Side-chain swaps in a minibinder against a Caldibacillus debilis regulator

The target is a post-transcriptional regulator from Caldibacillus debilis, possibly just one domain of it.

Target sequence: MDHPYDIYREEVKEALRCKLDEFALLDFTEVTEDDLWEMLTKKRWKKPQEDIHIYQIVSDIMSVKPSDMMNFISALEMTAENLFSEENQKELRELLK

Starting binder: MASAREEMERLFEEARERRLEELARLSEQVPDDPEAPRAIVRRIVAAMAAEMERIAREVRERR

Backbone model:
Amino acid sequence: MDHPYDIYREEVKEALRCKLDEFALLDFTEVTEDDLWEMLTKKRWKKPQEDIHIYQIVSDIMSVKPSDMMNFISALEMTAENLFSEENQKELRELLK
Amino acid sequence: MASAREEMERLFEEARERRLEELARLSEQVPDDPEAPRAIVRRIVAAMAAEMERIAREVRERR
């Protein structure tokens, strides 16, 4: 909740809802607005620009695909396991090869 | 073999491309009105939402 683009979140809320509606039409209903914003701020906007315009933020929101969200959620689950069991992390990597 | 979901997703992508091109063209206009960017974004997003609803209805009705 401390990302430089957080000041734009209300301004682009309609775009966020439009994307969530898109997901629902494609039967991907597990994604919340908070999940979507977290993925954008942590993955797509890792290096925020000081001269960002609302147009680019909306463009990025509109470009998010269900696979991007599934990949992000899967990565979060692996990170949580790493915090509690590094040996299990290695075993998972070998199975996924 | 495209499913209904895959066809809908493809049509959404085509609509999105058109809306993003429109947004890019409008963003090159630099109006003095600070409310103009918000109004433009709102209009583009509403148009995209309407297109998605129409596409979903049409894809489902073709079954």
């Amino acid at each position: 909740m401390d990302h430089p683009y957080d000041i734009y979140r209300e301004e682009v809320k309609e775009a966020l809802r439009c994307k969530l509606d898109e997901f629902a039409l494609l039967d991907f209903t597990e994604v919340t607005e908070d999940d979507l914003w977290e993925m954008l701020t942590k993955k797509r906007w890792k290096k925020p620009q000081e001269d960002i315009h609302i147009y680019q933020i909306v463009s990025d929101i509109m470009s998010v695909k269900p696979s991007d969200m599934m990949n992000f959620i899967s990565a979060l689950e692996m990170t949580a396991e790493n915090l509690f069991s590094e040996e299990n992390q290695k075993e998972l990597r070998e199975l996924l090869k | 073999m495209a499913s209904a979901r895959e066809e809908m997703e493809r049509l959404f992508e085509e609509a999105r491309e058109r809306r993003l091109e429109e947004l890019a063209r409008l963003s090159e206009q630099v109006p003095d009105d600070p409310e103009a960017p918000r109004a433009i974004v709102r209009r583009i997003v509403a148009a995209m939402a309407a297109e998605m609803e129409r596409i979903a209805r049409e894809v489902r009705e073709r079954r």

Every structure and effect on binding here is a computed prediction, presumably reasonable but not measured.

Round 1 tries L20W+L23F+V41T, and predicted binding drops far below that of the starting binder, which remains the working design. Binder position 20 loses target M62, position 23 loses target V58 and S59, and position 41 loses target I54 and Y55. This largely hydrophobic patch probably suits the original aliphatic side chains better than bulky rings or a polar threonine, though the effects can't be separated.

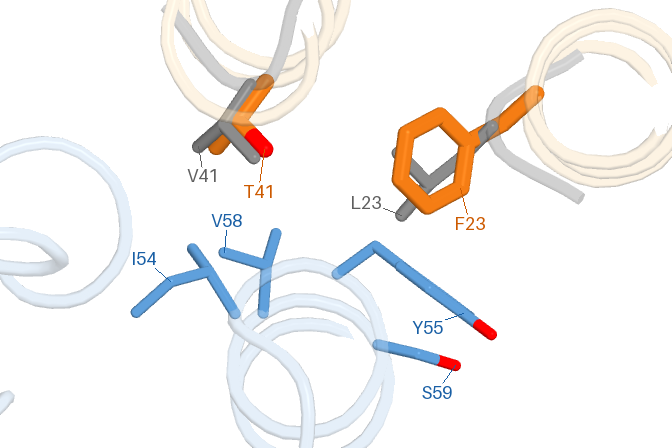
L23F+V41T beside target I54, Y55, V58 and S59, with old side chains gray, new ones orange and target residues blue. Only one of the repeated predictions is pictured each time, with dashes for its possible hydrogen bonds; the discussion ignores those that don't recur across predictions.

Round 2, P34Y+E53Q, is predicted to bind better than the working design, and both swaps are kept. In the binder's loop, P34 has no steady contact, whereas Y34 reaches target E11 with a hydrogen bond. Q53, on the binder's second helix, only grazes target L25. The new bond is a plausible reason for the gain, but it isn't tested alone.

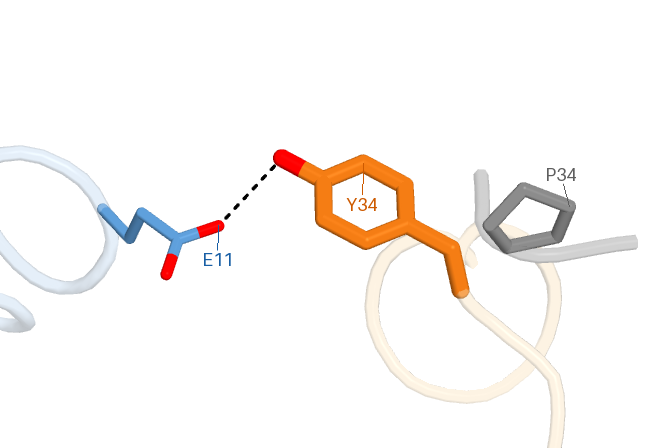
P34Y with target E11.

In round 3, S27W+A46R is modelled as unfavorable for binding and is dropped. On the binder's first helix, S27 rests against target Y55, and tryptophan extends that contact to target H53 and I54. Binder R46 adds a salt bridge to target E14, but binder Y34 loses its hydrogen bond. Touching more of the target doesn't guarantee a better fit.

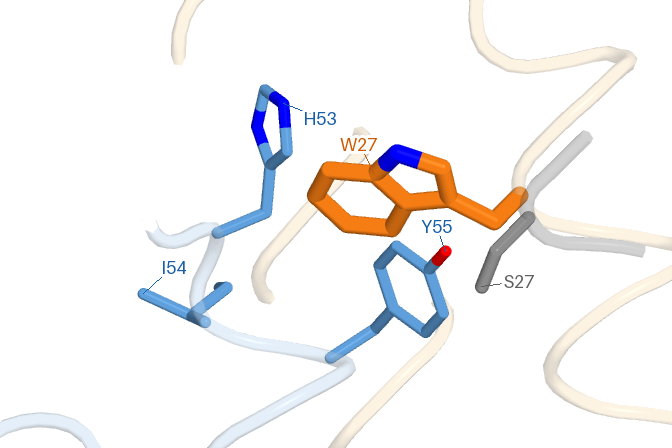
S27W with target H53, I54 and Y55.

Round 4's R38H+V41W makes about no difference to predicted engagement, so the working design stays. Binder H38 gives up arginine's salt bridge to target E11 and its contact with target I54. Binder W41 reaches both residues but leaves target Y55. Binder R42 gains salt bridges while the Y34 bond and some packing go, so gains and losses may cancel.

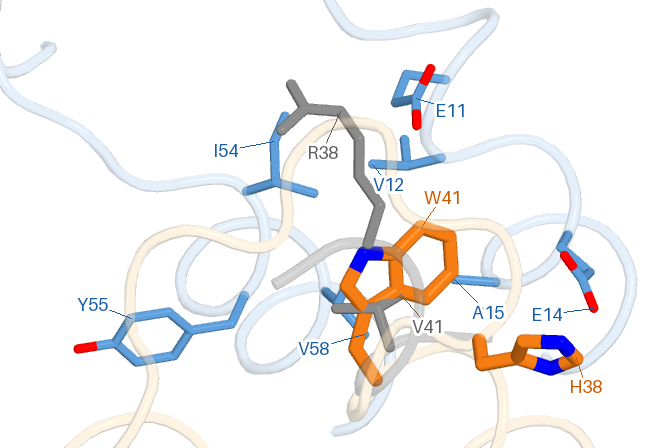
R38H+V41W with target E11, E14, I54, Y55, V58 and their neighbors.

Round 5 tries V45T+A49P, and modelled binding falls sharply. Binder V45 lies across target E14, A15 and C18, while threonine keeps only A15. Binder P49 sits more firmly against target C18 than alanine does, but proline lacks the backbone NH that a helix needs and may distort the second helix.

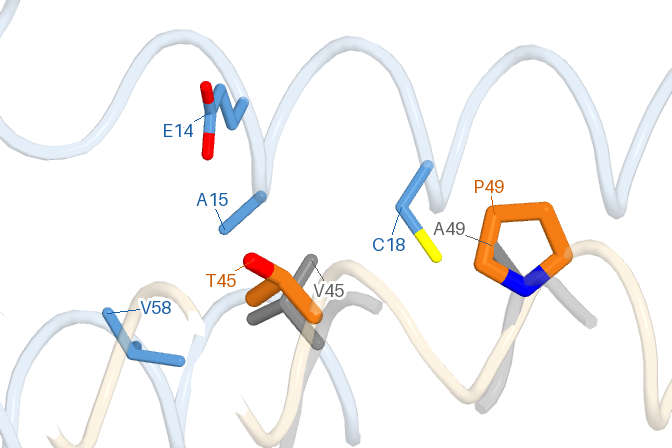
V45T+A49P with target E14, A15, C18 and V58.

Round 6, E13D+A24Q, comes out ahead in predicted binding and joins the working design. Both swaps are on the binder's first helix. Shortening E13 to aspartate gives up a salt bridge to target K65, and Q24 brushes target Y55 where alanine has no steady contact. These contacts don't explain the gain.

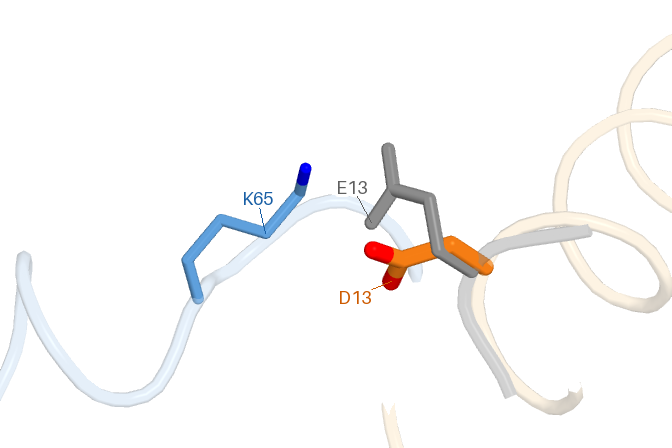
E13D with target K65.

In round 7, E17D+P31A is predicted to hurt binding. Binder position 17 has no steady target contact either way, and A31 in the binder's loop only just reaches target H53. Removing proline might loosen the loop, but the contacts offer no clear cause.

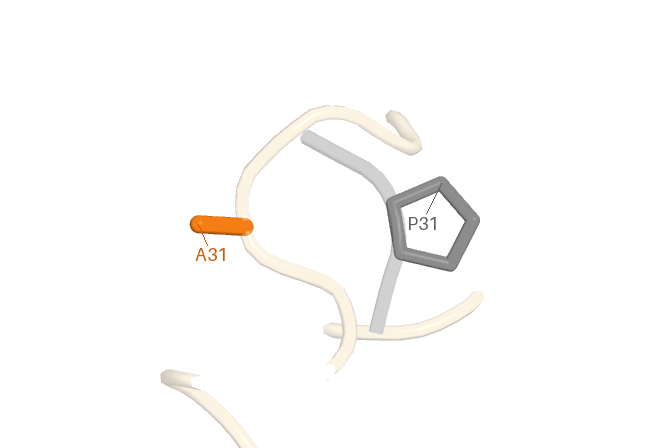
P31A, with the old binder laid onto the new pose and no target residue near enough to draw.

The computed outcome of round 8, L23V+D32P, is a large loss of engagement. Binder L23 spans target Y55, V58 and S59, while the shorter valine reaches only Y55. Binder loop position 32 skims target H53 before and after. Lost packing is the likelier explanation, although proline could also strain the loop.

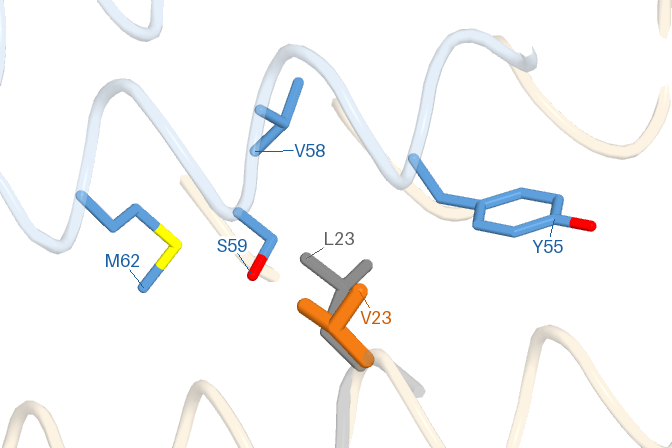
L23V with target Y55, V58, S59 and M62.

Round 9 tries E28L+A46R+M52L, and predicted binding rises, so all three enter the working design. Binder R46 forms a salt bridge with target E14, where alanine offers nothing steady. Binder L52 keeps methionine's contact with target E22 but not C18, and position 28 still only grazes target Y55. Charge pairing is an appealing explanation, yet the same bridge appears in the losing round 3, so it isn't sufficient on its own.

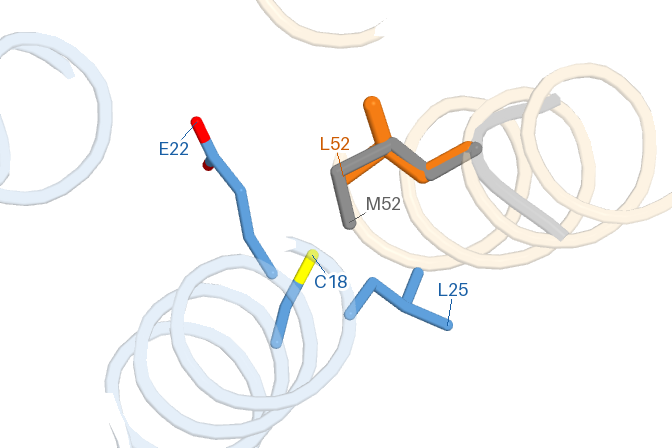
M52L with target C18, E22 and L25.

Round 10, A2P+S27W, is predicted to bind far worse than this updated working design. Binder position 2 stays clear of the target. W27 adds target H53 to serine's contact with target Y55, but binder L23 leaves target V58 and binder Y34 loses its bond to target E11. The large ring may be pushing its neighbors out of place.

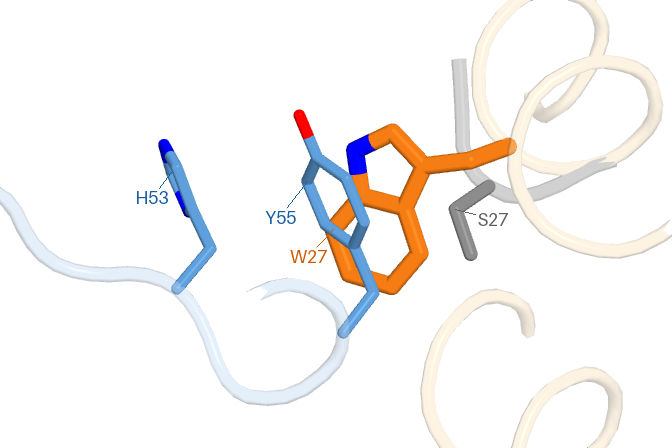
S27W with target H53 and Y55.

In round 11, S27W+A47K is strongly unfavorable for modelled binding. Neither alanine nor lysine at binder position 47 holds a target contact. W27 again lies against target H53 and Y55, with the same losses at binder L23 and Y34, and binder I44 also comes off target M62.

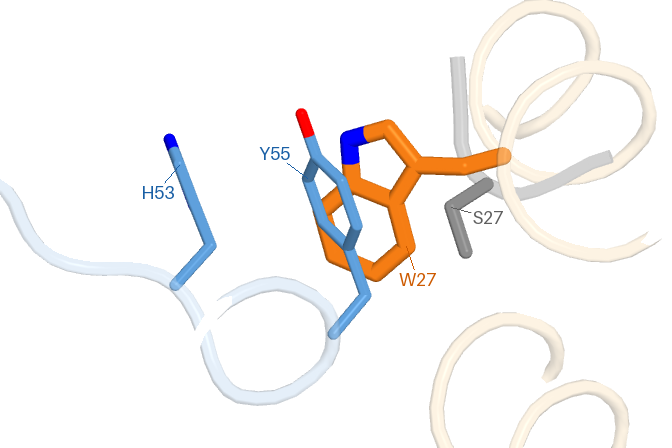
S27W next to target H53 and Y55.

For round 12, R19N+S27W+E61A, the predicted result is a large loss. Binder position 19 remains at the fringe of target M62, and position 61 has no steady contact. As W27 picks up target H53, binder L23 again loses target V58, and binder M48 parts from target C18.

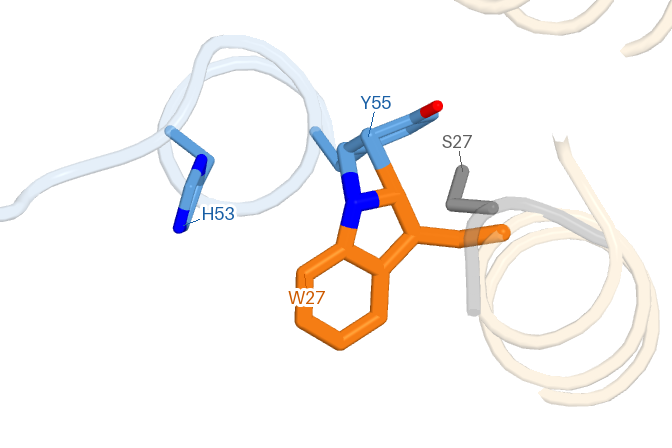
Target H53 and Y55 around the S27W swap.

Round 13 tries S27W+R63N, and computed binding drops steeply. The binder's last residue stays off the target, W27 sits as before, and binder L23 loses both target V58 and S59. S27W is never tested alone, but its poor showing with every set of partners suggests that tryptophan is too big here.

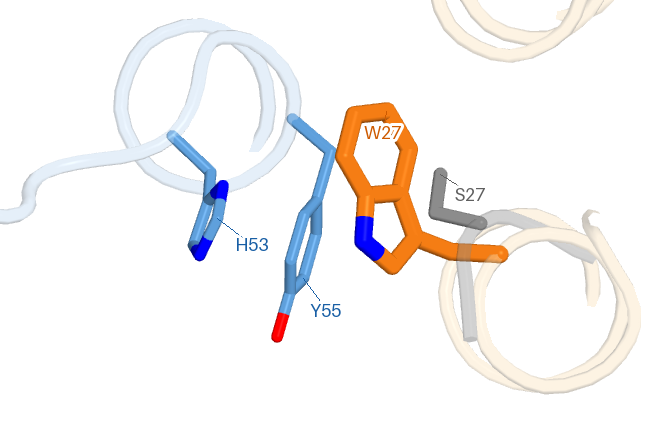
S27W alongside target H53 and Y55.

Round 14, E9H+S27A, lands far below the working design in predicted binding. Each new side chain keeps the old contact, binder H9 with target L26 and binder A27 with target Y55. Elsewhere, binder L23 loses target Y55, binder V41 loses target I54, and the Y34 bond goes. Either swap could be responsible, so small size at position 27 may not be enough.

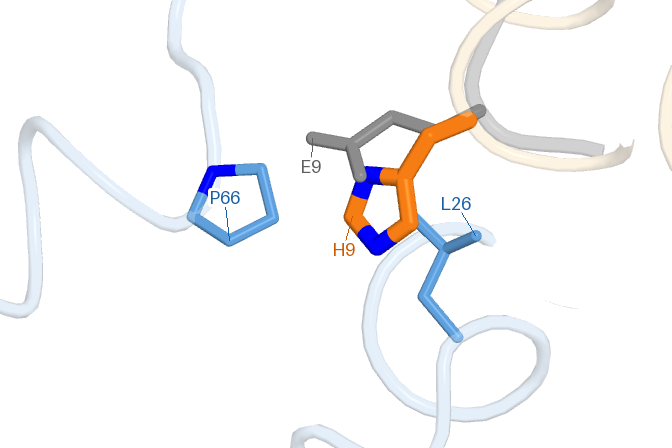
E9H with target L26 and P66.

In round 15, L23F+R38Y is expected to weaken binding greatly. Binder F23 keeps target Y55 and V58 but loses S59. Binder Y38 still meets target I54, but trades arginine's salt bridge to target E11 for a hydrogen bond, while binder Y34 loses its own. A poorly fitting ring, the missing charge or both could account for this.

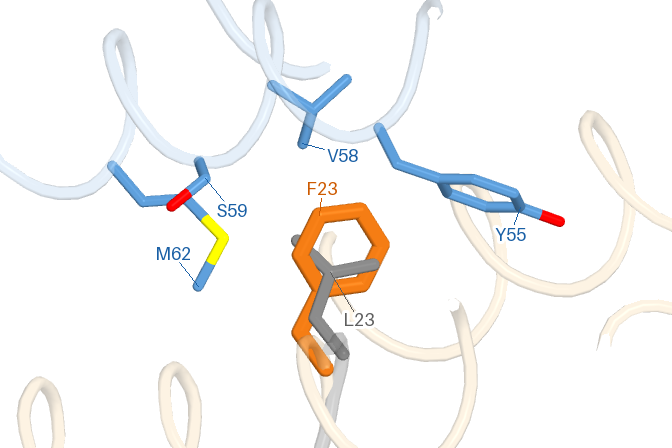
L23F with target Y55, V58, S59 and M62.

The modelled outcome of round 16, R19V+M48W, is much poorer engagement. Binder V19 settles more firmly against target M62, and binder W48 adds target K19 to methionine's contacts with target C18 and M62. However, binder R38, I44 and Q53 all lose packing, which suggests that a rigid ring in place of flexible methionine shifts the second helix.

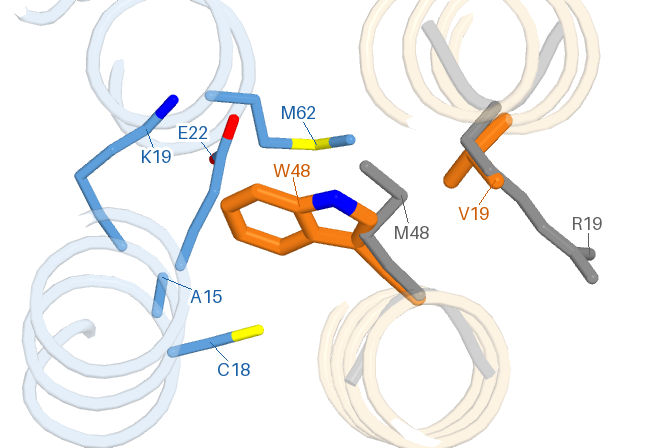
R19V+M48W with target A15, C18, K19, E22 and M62.

Round 17 tries L28R+L52Q+Q53E, and predicted binding falls a long way. Binder R28 loses leucine's light touch on target Y55. Binder Q52 stays against target E22 and adds a hydrogen bond to the backbone of target C18. Binder E53 draws away from target L25, whose backbone also loses its bond to binder R60. An acid near target D21 and E22 may be repelled.

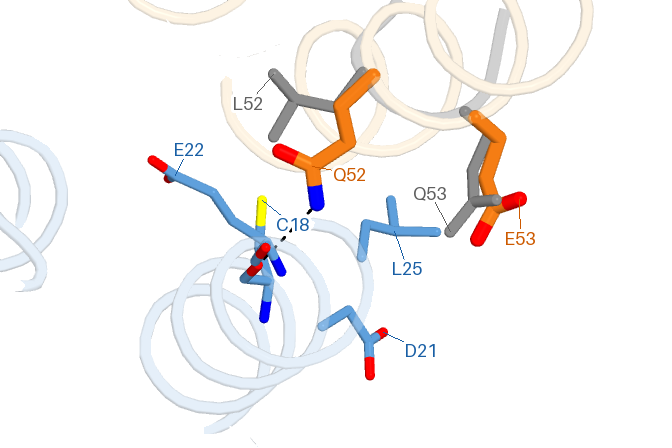
L52Q+Q53E with target C18, D21, E22 and L25.

The best design overall is the one from round 9, carrying E13D+A24Q+E28L+P34Y+A46R+M52L+E53Q. It is predicted to bind far better than the start, and its interface is modelled with confidence.

Final binder: MASAREEMERLFDEARERRLEELQRLSLQVPDDYEAPRAIVRRIVRAMAAELQRIAREVRERR

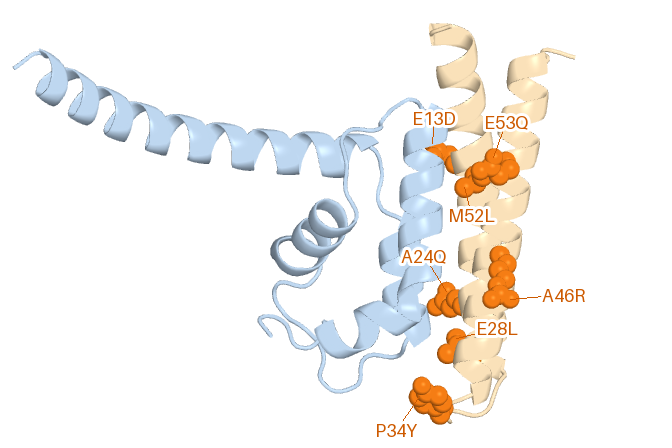
The final complex, with the target pale blue, the binder pale orange and side chains that differ from the start as orange spheres.

The predictions favor a core of aliphatic side chains: binder L20, L23, V41 and I44 over target I54, Y55, V58, S59 and M62, with binder V45, M48 and A49 extending the cover to target A15 and C18. Binder M8 and F12 cover target L25 and L26, and binder R16 pairs with target E22, though those three positions are never varied.

Around that core, they favor complements to the target's acids: a hydrogen bond donor at binder position 34 and arginine at 38 for target E11, and arginine at 46 for target E14. The best design also has serine at 27, leucine at 52 and neutral glutamine at 53. Since swaps always come in groups, each preference is an inference.

The predictions argue most consistently against tryptophan at binder position 27, and then against replacing L23 with something shorter or aromatic. They also disfavor combinations that put tryptophan at 20 or 48, threonine at 41 or 45, or proline within the second helix. Judge any new contact by what its neighbors lose, since many designs here that gain one are still predicted to bind worse.